Researcher: The target is a twin-arginine translocation signal domain-containing protein from Natrinema.

Target sequence: MDRRGFLTTIGCSSVLGFSGCSMSGKNKQVKTTHRHIKSSSVWNGISSDVSQTIFVPDVVLKNSHANIHTTIDISGPENMDLKPKKTTVMLIIDNIVDRWNREWDGSNQQSGTLAAELDGGGTVSIVSQTTFASGGSVDTTRYEELTPSSG

Starting minibinder sequence: MSELQKRVRELLVKYSDDLAKKYKLAPKIDFEEAEVKKVLFSILDDGEKWLILIKKKNGEYVPFFIKADSELGKEIKKVVEEFQ

Predicted complex (target, then binder):
Amino acid sequence: MDRRGFLTTIGCSSVLGFSGCSMSGKNKQVKTTHRHIKSSSVWNGISSDVSQTIFVPDVVLKNSHANIHTTIDISGPENMDLKPKKTTVMLIIDNIVDRWNREWDGSNQQSGTLAAELDGGGTVSIVSQTTFASGGSVDTTRYEELTPSSG
Amino acid sequence: MSELQKRVRELLVKYSDDLAKKYKLAPKIDFEEAEVKKVLFSILDDGEKWLILIKKKNGEYVPFFIKADSELGKEIKKVVEEFQ
């Protein structure tokens, strides 16, 4: 059973099509409409029944500065003792422009914010690698097209 | 694709059986029909890696973290250095 690519349903709940009121000048905060295209995972030394999901619950764009809120979920079959160790999340435009790291503490989610300069929006990739106590890893990519609301 | 990206795709084709085995890809990825989107150097806690993002023919994006000290990683470095 392929557990990749379920962000479309969550993308609806995180729809970023709420247009902020356009303010005069360039110093405004607007929500960016984005379209989740696809995500996929690659497993190295760990069962493909392990699921990593990249959530983007919020994107805030202000004066070409974007803050992209991300949450990483790790799950698997109820009889599997998942021991995630560390997650590294990277924001990629032309290069890796920001990242965050989290050591896992027994929760099933880790969150952070990625920041970038986006002149009028653009295409970004979010890549997450989670390593496990076993030495294995799951690597996941979420591809986003970010479009500022017109105003 | 850039010439650098085409060269890296040739390396992914060359190493496709090794990649399929390491990442347990079934079916094996047809790298000849894929687009290399990014070739990036990254430093992780367990060492230096090349992050290779590809787009498969079906539109799916796939990340590969390739150890910089692996045979493939060393060949990627040589290609990248030709374009610096």

Modeller: All structures and binding effects here come from computation, not measurement.

Researcher: What does D45Y do, in a loop of the binder?

Modeller: It is predicted to be strongly deleterious. Asp45 lies against the target's Lys86 and forms a salt bridge with it, whereas the mutant has no reliable binding pose. Tyrosine is bulkier and uncharged, so losing that charge pairing is a likely cause.

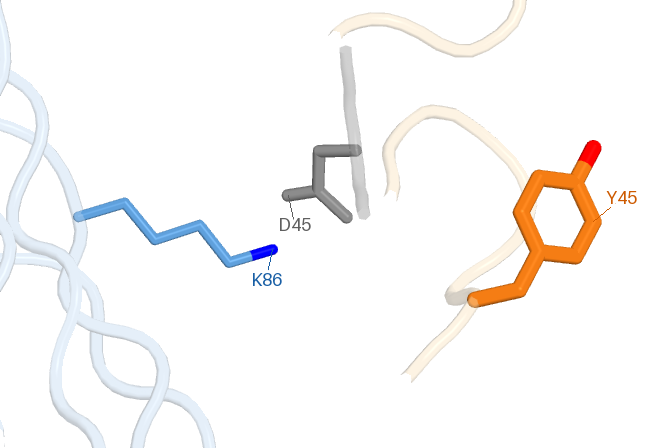
D45Y near the target's Lys86, with the old side chain gray, the new one orange and target residues blue. Here and below, any dashes link polar atoms that lie close in one sampled model; the text goes by what most predictions agree on, which may be fewer bonds.

Researcher: How about K22H/N58D, in the first helix and a loop?

Modeller: The predicted effect is negative. In the current lead, Lys22 rests on the target's Asn44, and Asn58 makes a backbone hydrogen bond with the target's Lys38. The mutant cannot be placed with confidence. Histidine has less reach than lysine and aspartate adds a negative charge, but either could be responsible.

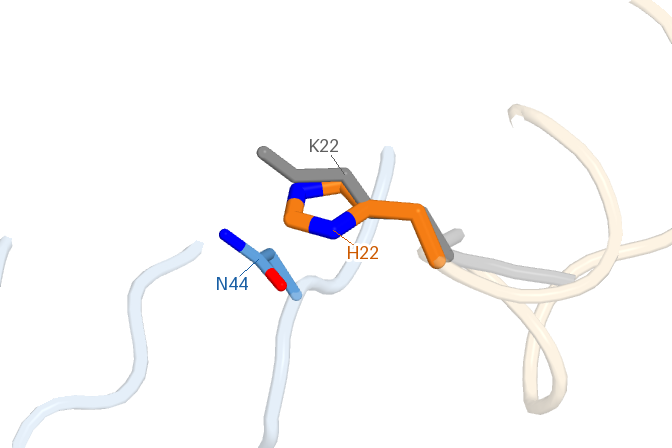
K22H beside the target's Asn44.

Researcher: And I43V, in the first strand?

Modeller: That is predicted to be neutral. Isoleucine and valine both make a backbone hydrogen bond to the target's Arg99, which presumably explains why one methyl group matters so little. The current lead keeps Ile43.

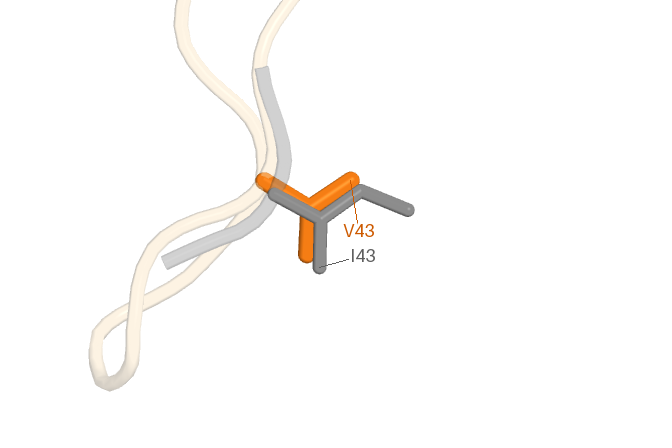
The binder's I43V replacement in close-up.

Researcher: What happens with L40F/Y61S, in the first and third strands?

Modeller: The predicted effect is strongly negative. Leu40 sits against the target's Ile92 and Asn95, while Tyr61 touches the target's Tyr143 and makes a backbone hydrogen bond to its Ser40. No dependable pose emerges after adding a ring at one site and removing one at the other, and this mutant alone cannot apportion the blame.

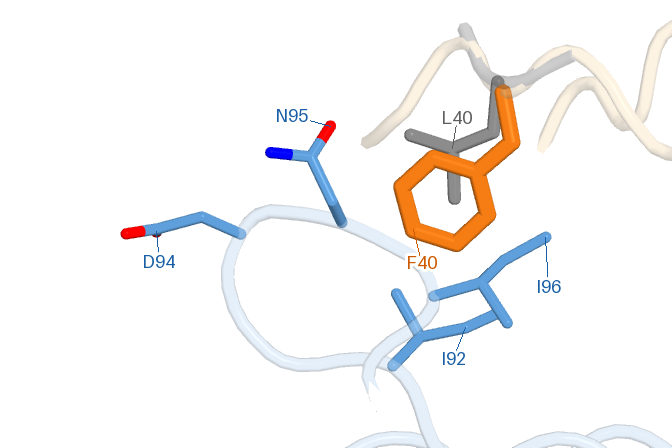
L40F among the target's Ile92, Asp94, Asn95 and Ile96.

Researcher: What if K38E, in the first strand, accompanies D45Y?

Modeller: The pair is predicted to be highly deleterious. The binder's Lys38 normally leans on the target's Ile92 and hydrogen-bonds to the backbone of its Ile93. Glutamate would put a negative charge near the target's Asp94. However, D45Y alone already leaves the pose uncertain, as it is here, so the cost of K38E is unknown.

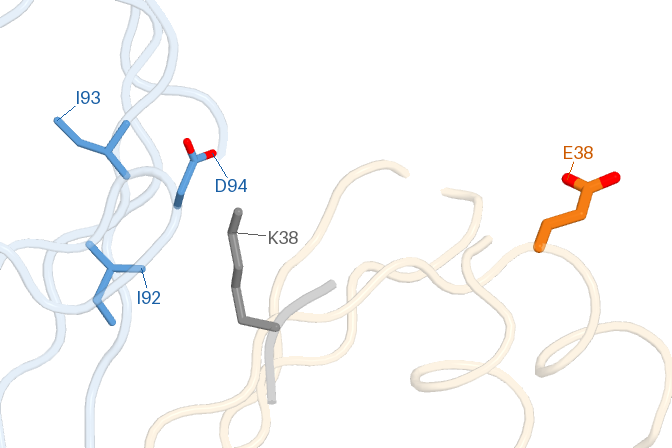
K38E near the target's Ile92, Ile93 and Asp94.

Researcher: What about L40F by itself?

Modeller: Its predicted effect is strongly negative, again without a reliable pose. The space beside the target's Ile92 and Asn95 seems to suit leucine better than a broad, rigid ring. L40F could therefore account for the earlier double mutant without any contribution from Y61S.

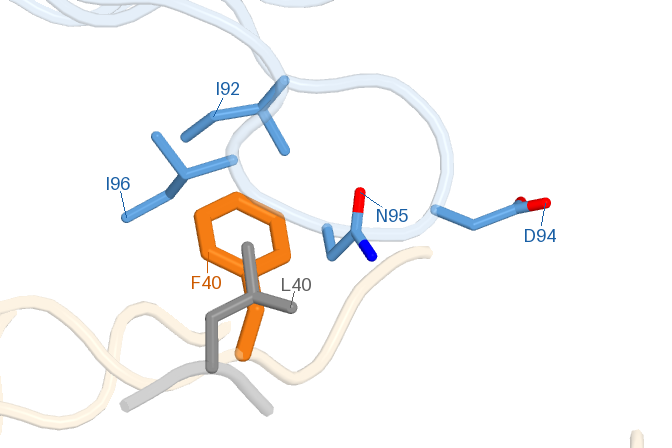
L40F alongside the target's Ile92, Asp94, Asn95 and Ile96.

Researcher: How does the loop replacement N58Y fare?

Modeller: It is predicted to be very deleterious, and the binder's placement becomes uncertain. Asn58 reaches the target's Lys38 through a backbone hydrogen bond, so the contacts offer little explanation. Asparagine tolerates turn geometries that tyrosine disfavors, and may help shape this loop.

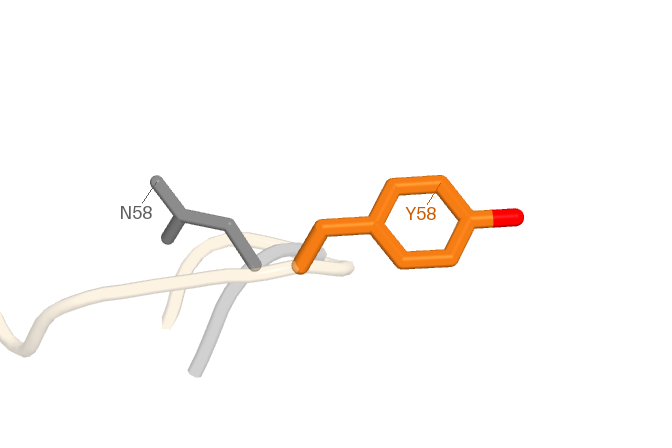
The binder's N58Y replacement in close-up.

Researcher: And S42V, in the first strand?

Modeller: The predicted effect is strongly positive. Ser42 only grazes the target's Ile96 and Arg99, whereas valine packs against that Ile96. A small hydroxyl side chain gives way to a nonpolar one facing a nonpolar partner, which probably explains the gain. Valine's preference for strands may help too. This mutant becomes the current lead.

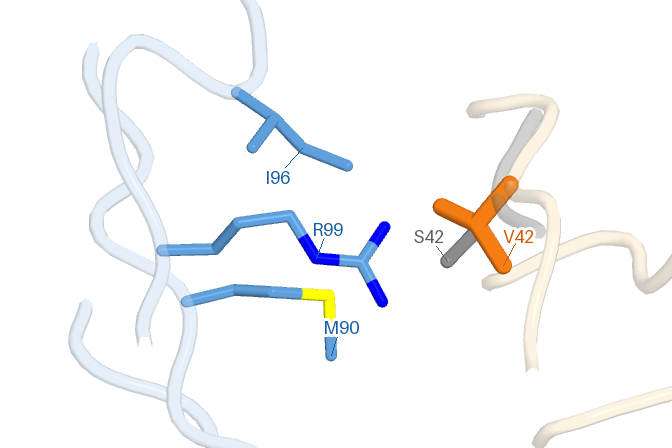
S42V with the target's Met90, Ile96 and Arg99.

Researcher: What does L53M/F64D do, in the second and third strands?

Modeller: It is predicted to be severely deleterious. Leu53 meets the target's Val127, while Phe64 has no consistent target contact at this stage. The mutant yields no trustworthy pose. Flexible methionine may fit less snugly, or exchanging an aromatic ring for a charge may unsettle the binder's fold.

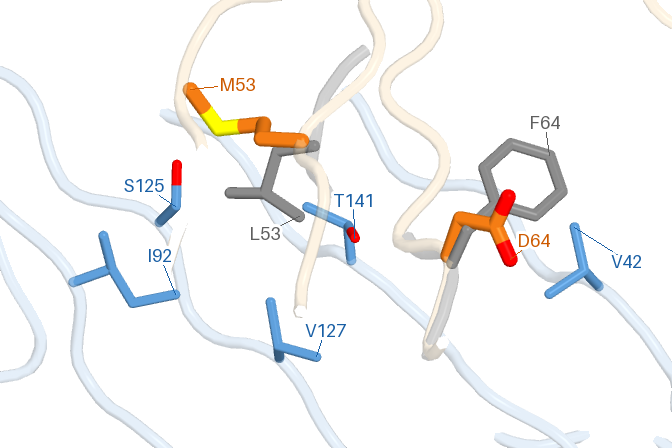
L53M/F64D with the target's Val42, Ile92, Val127 and Thr141.

Researcher: How about D45R/P63E, in a loop and the third strand?

Modeller: The predicted effect is negative, and the binder adopts a different pose. Asp45 had paired with the target's Lys86, and Pro63 had covered its Asp139, Thr140 and Thr141. Now Arg45 hydrogen-bonds to the target's Thr123 and makes a backbone hydrogen bond with its Tyr143, while Glu63 lies against its Ile96. In the original pose each replacement would approach a like charge, which may drive the shift.

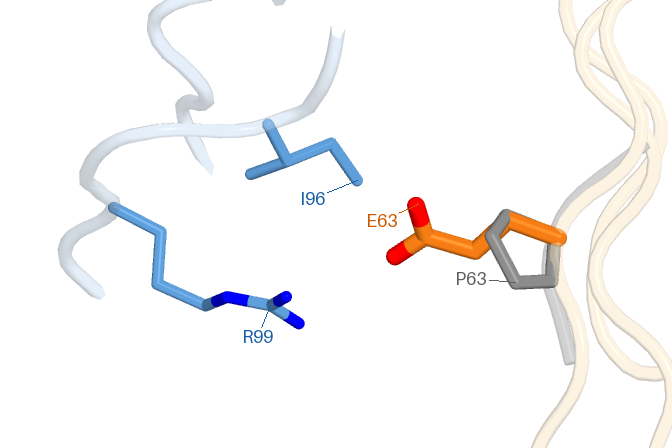
P63E near the target's Ile96 and Arg99, with the earlier binder laid onto the mutant's pose.

Researcher: And F65N, further along the third strand?

Modeller: F65N is predicted to be deleterious. Phenylalanine spans the target's Met90, Val127, Gln129 and Asp139. Asparagine keeps only Asp139, adding a hydrogen bond to it. Other contacts shuffle, with the binder's Leu44 reaching the target's Met90 and its Lys22 leaving the target's Asn44. The polar bond apparently cannot make up for the ring's broad nonpolar coverage.

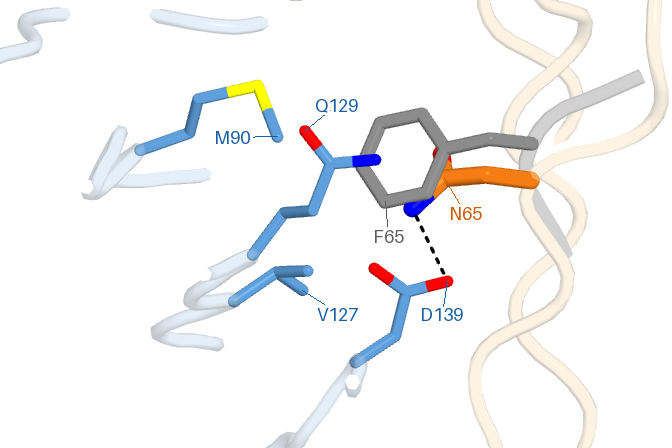
F65N facing the target's Met90, Val127, Gln129 and Asp139.

Researcher: What comes of L44P/E60H, in a loop and the third strand?

Modeller: A large negative effect is predicted, with no convincing pose. Leu44 merely brushes the target's Thr88, Arg99 and Gln129, and Glu60 rests on its Ser40. Proline could distort the backbone between the binder's Ile43 and Asp45, both of which engage the target, though histidine may also contribute.

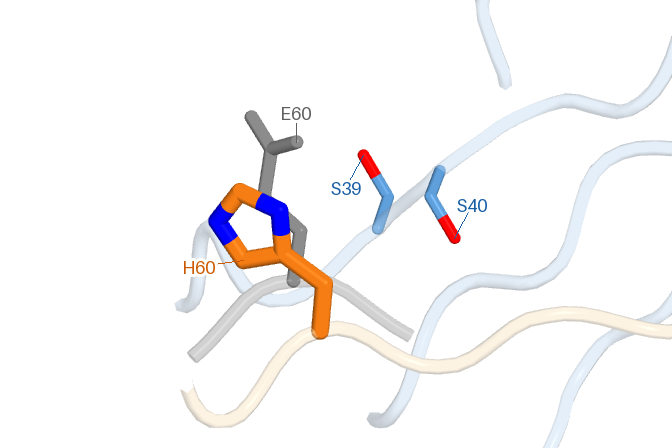
E60H beside the target's Ser39 and Ser40.

Researcher: What about L51K/F64V, in the second and third strands?

Modeller: That mutant is predicted to be strongly deleterious. Leu51 lies on the target's Met90 and Val127, and Phe64 still has no steady target partner. The new pose is unreliable. Placing a charge on that nonpolar patch is plausibly costly, but shrinking Phe64 might also disturb the binder's own packing.

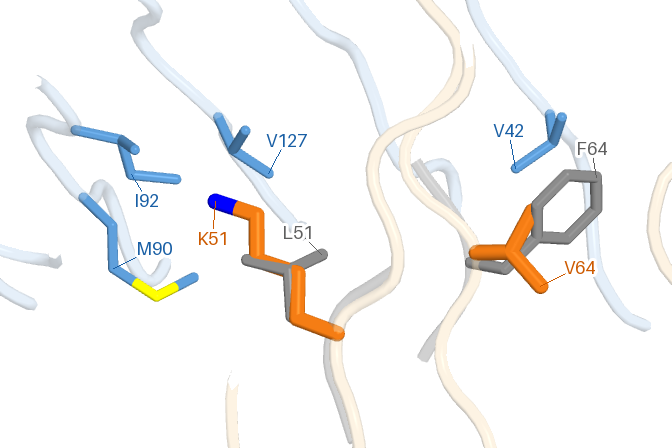
L51K/F64V with the target's Val42, Met90, Ile92 and Val127.

Researcher: And L51I/L53F, both in the second strand?

Modeller: The predicted effect is very negative. Both leucines contact the target's Val127, with Leu51 also touching its Met90, and the mutant has no well-defined pose. Since both replacements remain nonpolar, shape seems to matter here, whether the trouble is isoleucine's earlier branch or phenylalanine's bulk.

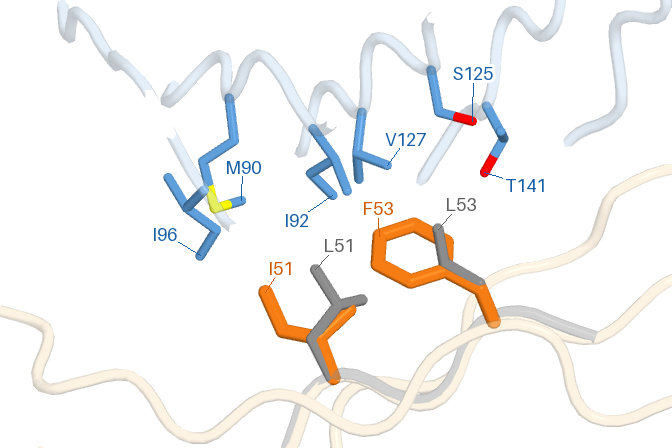
L51I/L53F near the target's Met90, Ile92, Ile96 and Val127.

Researcher: How does Y23F/V62L fare, in a loop and the third strand?

Modeller: It is predicted to be beneficial. Phe23 retains tyrosine's contacts with the target's Val42 and Asn44. Val62 only skimmed the target's Ser40, Val42 and Thr141, but the longer leucine settles against the first two. The binder's Lys22 loses touch with the target's Asn44. Fuller nonpolar packing around the target's Val42 may explain the gain, though neither replacement is isolated. Both enter the current lead.

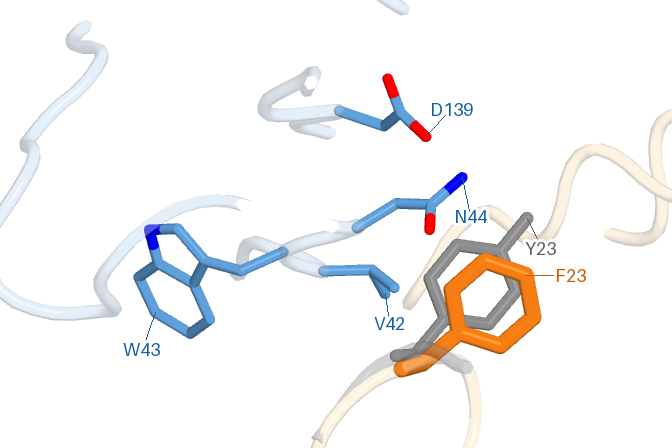
Y23F with the target's Val42, Trp43, Asn44 and Asp139.

Researcher: What does L25A/Y61H do, in that same loop and strand?

Modeller: The predicted effect is positive. Leu25 had no stable target contact, while alanine lightly touches the target's Ser41, Val42 and Trp43. His61 keeps tyrosine's contacts with the target's Thr141 and Tyr143. The binder's Lys24 now packs against the target's Trp43 and forms a backbone-to-backbone hydrogen bond with it. Alanine may let the loop approach more closely, but histidine could share the credit. Both are carried forward.

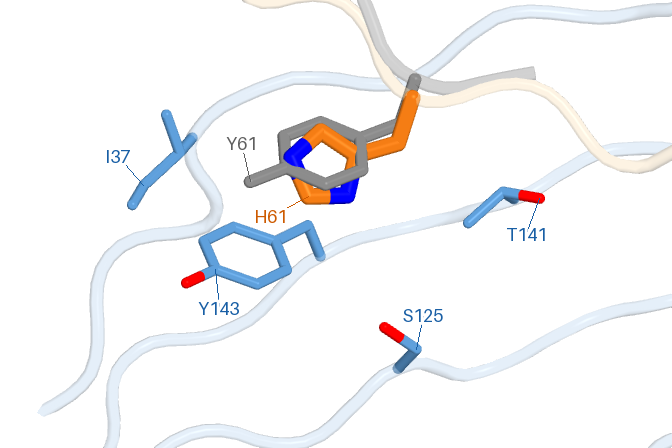
Y61H near the target's Ile37, Ser125, Thr141 and Tyr143.

Researcher: And K24F/P63I, also in that loop and strand?

Modeller: This pair is predicted to be highly deleterious. Phe24 preserves both interactions with the target's Trp43 and adds contact with its Ser48. Pro63 had fitted against the target's Val127, Asp139, Thr140 and Thr141, but isoleucine keeps only Val127. The binder's Leu53 and Glu60 also lose their contacts, although Leu51 picks up the target's Ile92. That pattern suggests the compact proline matters, without clearing K24F.

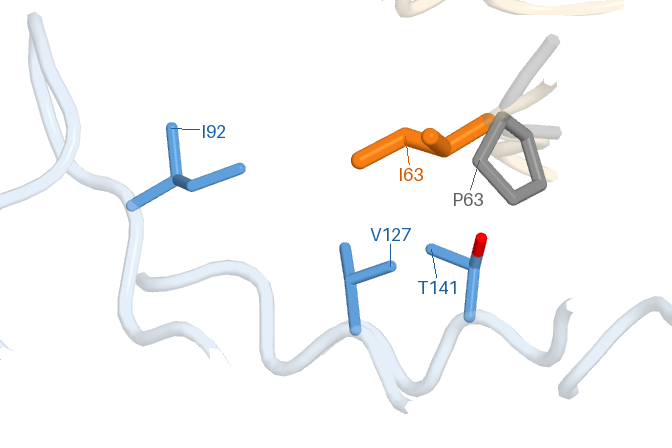
P63I by the target's Ile92, Val127 and Thr141, with the earlier binder laid onto the mutant's pose.

Researcher: What happens with L40T/L44Q, in the first strand and the following loop?

Modeller: The predicted effect is strongly negative. Threonine gives up leucine's contacts with the target's Ile92 and Asn95 and touches its Ile96 instead. Gln44 turns a glancing contact into a hydrogen bond with the target's Gln129, but the binder's Asp45 stops packing against the target's Lys86. Either replacement could be at fault, though alongside L40F this suggests position 40 is particular about size and shape.

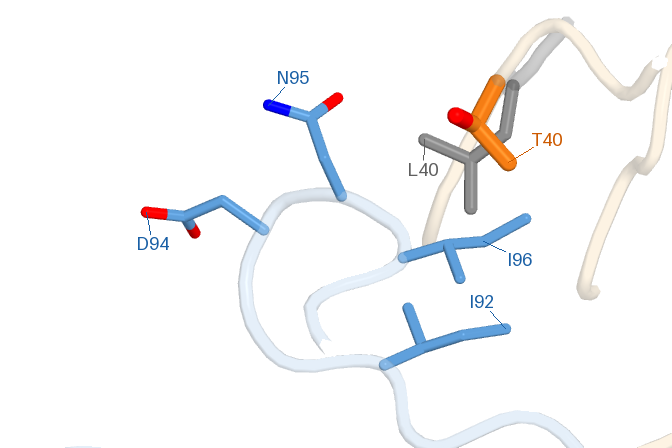
L40T among the target's Ile92, Asp94, Asn95 and Ile96.

Researcher: How about K22R/L62W, in the first helix and third strand?

Modeller: It is predicted to be strongly deleterious. Lys22 touches the target's Asn44 again in the current lead, but arginine finds no lasting partner. Trp62 contacts the target's Ser40, Ser41 and Val42, as leucine did. The binder's His61 gains a backbone hydrogen bond to that Ser40, yet Glu60 leaves it and Lys24 loses both interactions with the target's Trp43. Tryptophan's bulk may push the loop away, although arginine could play a part.

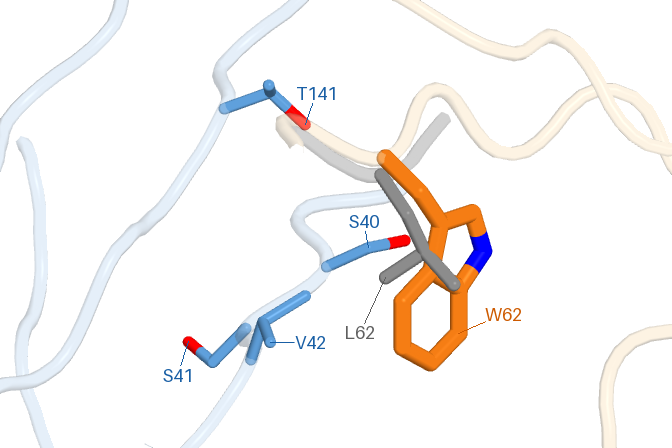
L62W against the target's Ser40, Ser41, Val42 and Thr141.

Researcher: Which design is best overall?

Modeller: The one carrying Y23F/L25A/S42V/Y61H/V62L. It is predicted to be a large improvement on the start, with a confidently modelled interface.

Final sequence: MSELQKRVRELLVKYSDDLAKKFKAAPKIDFEEAEVKKVLFVILDDGEKWLILIKKKNGEHLPFFIKADSELGKEIKKVVEEFQ

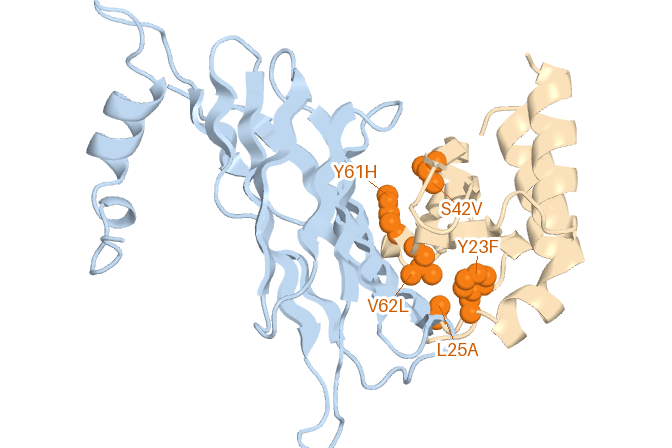
The final complex, with the target pale blue, the binder pale orange and side chains that differ from the start as orange spheres.

Researcher: What does this target want from a binder?

Modeller: The predictions favor closely fitted nonpolar side chains across the target's strands and the adjoining loop. The binder's Val42 against the target's Ile96 is the clearest single gain. Leu40 and Leu53 cover the target's Ile92, while Leu53, the compact Pro63 and the aromatic Phe65 surround its Val127. Phe23, Leu62 and Phe64 gather on the target's Val42, and His61 meets its Thr141 and Tyr143.

Among polar contacts, they favor the binder's acidic Asp45 opposite the target's Lys86, and its basic Lys38, which in the final design forms a salt bridge with the target's Asp94. Backbone hydrogen bonds join the binder's Lys24 to the target's Trp43, perhaps helped by a small residue at 25, and its Ile43 to the target's Arg99, where valine serves about equally well.

The predictions argue most directly against phenylalanine at binder position 40, tyrosine at 45 or 58, and asparagine at 65. Less certainly, because the replacements came in pairs, they discourage charges at 51, 63 or 64, proline at 44 and large rings at 53 or 62.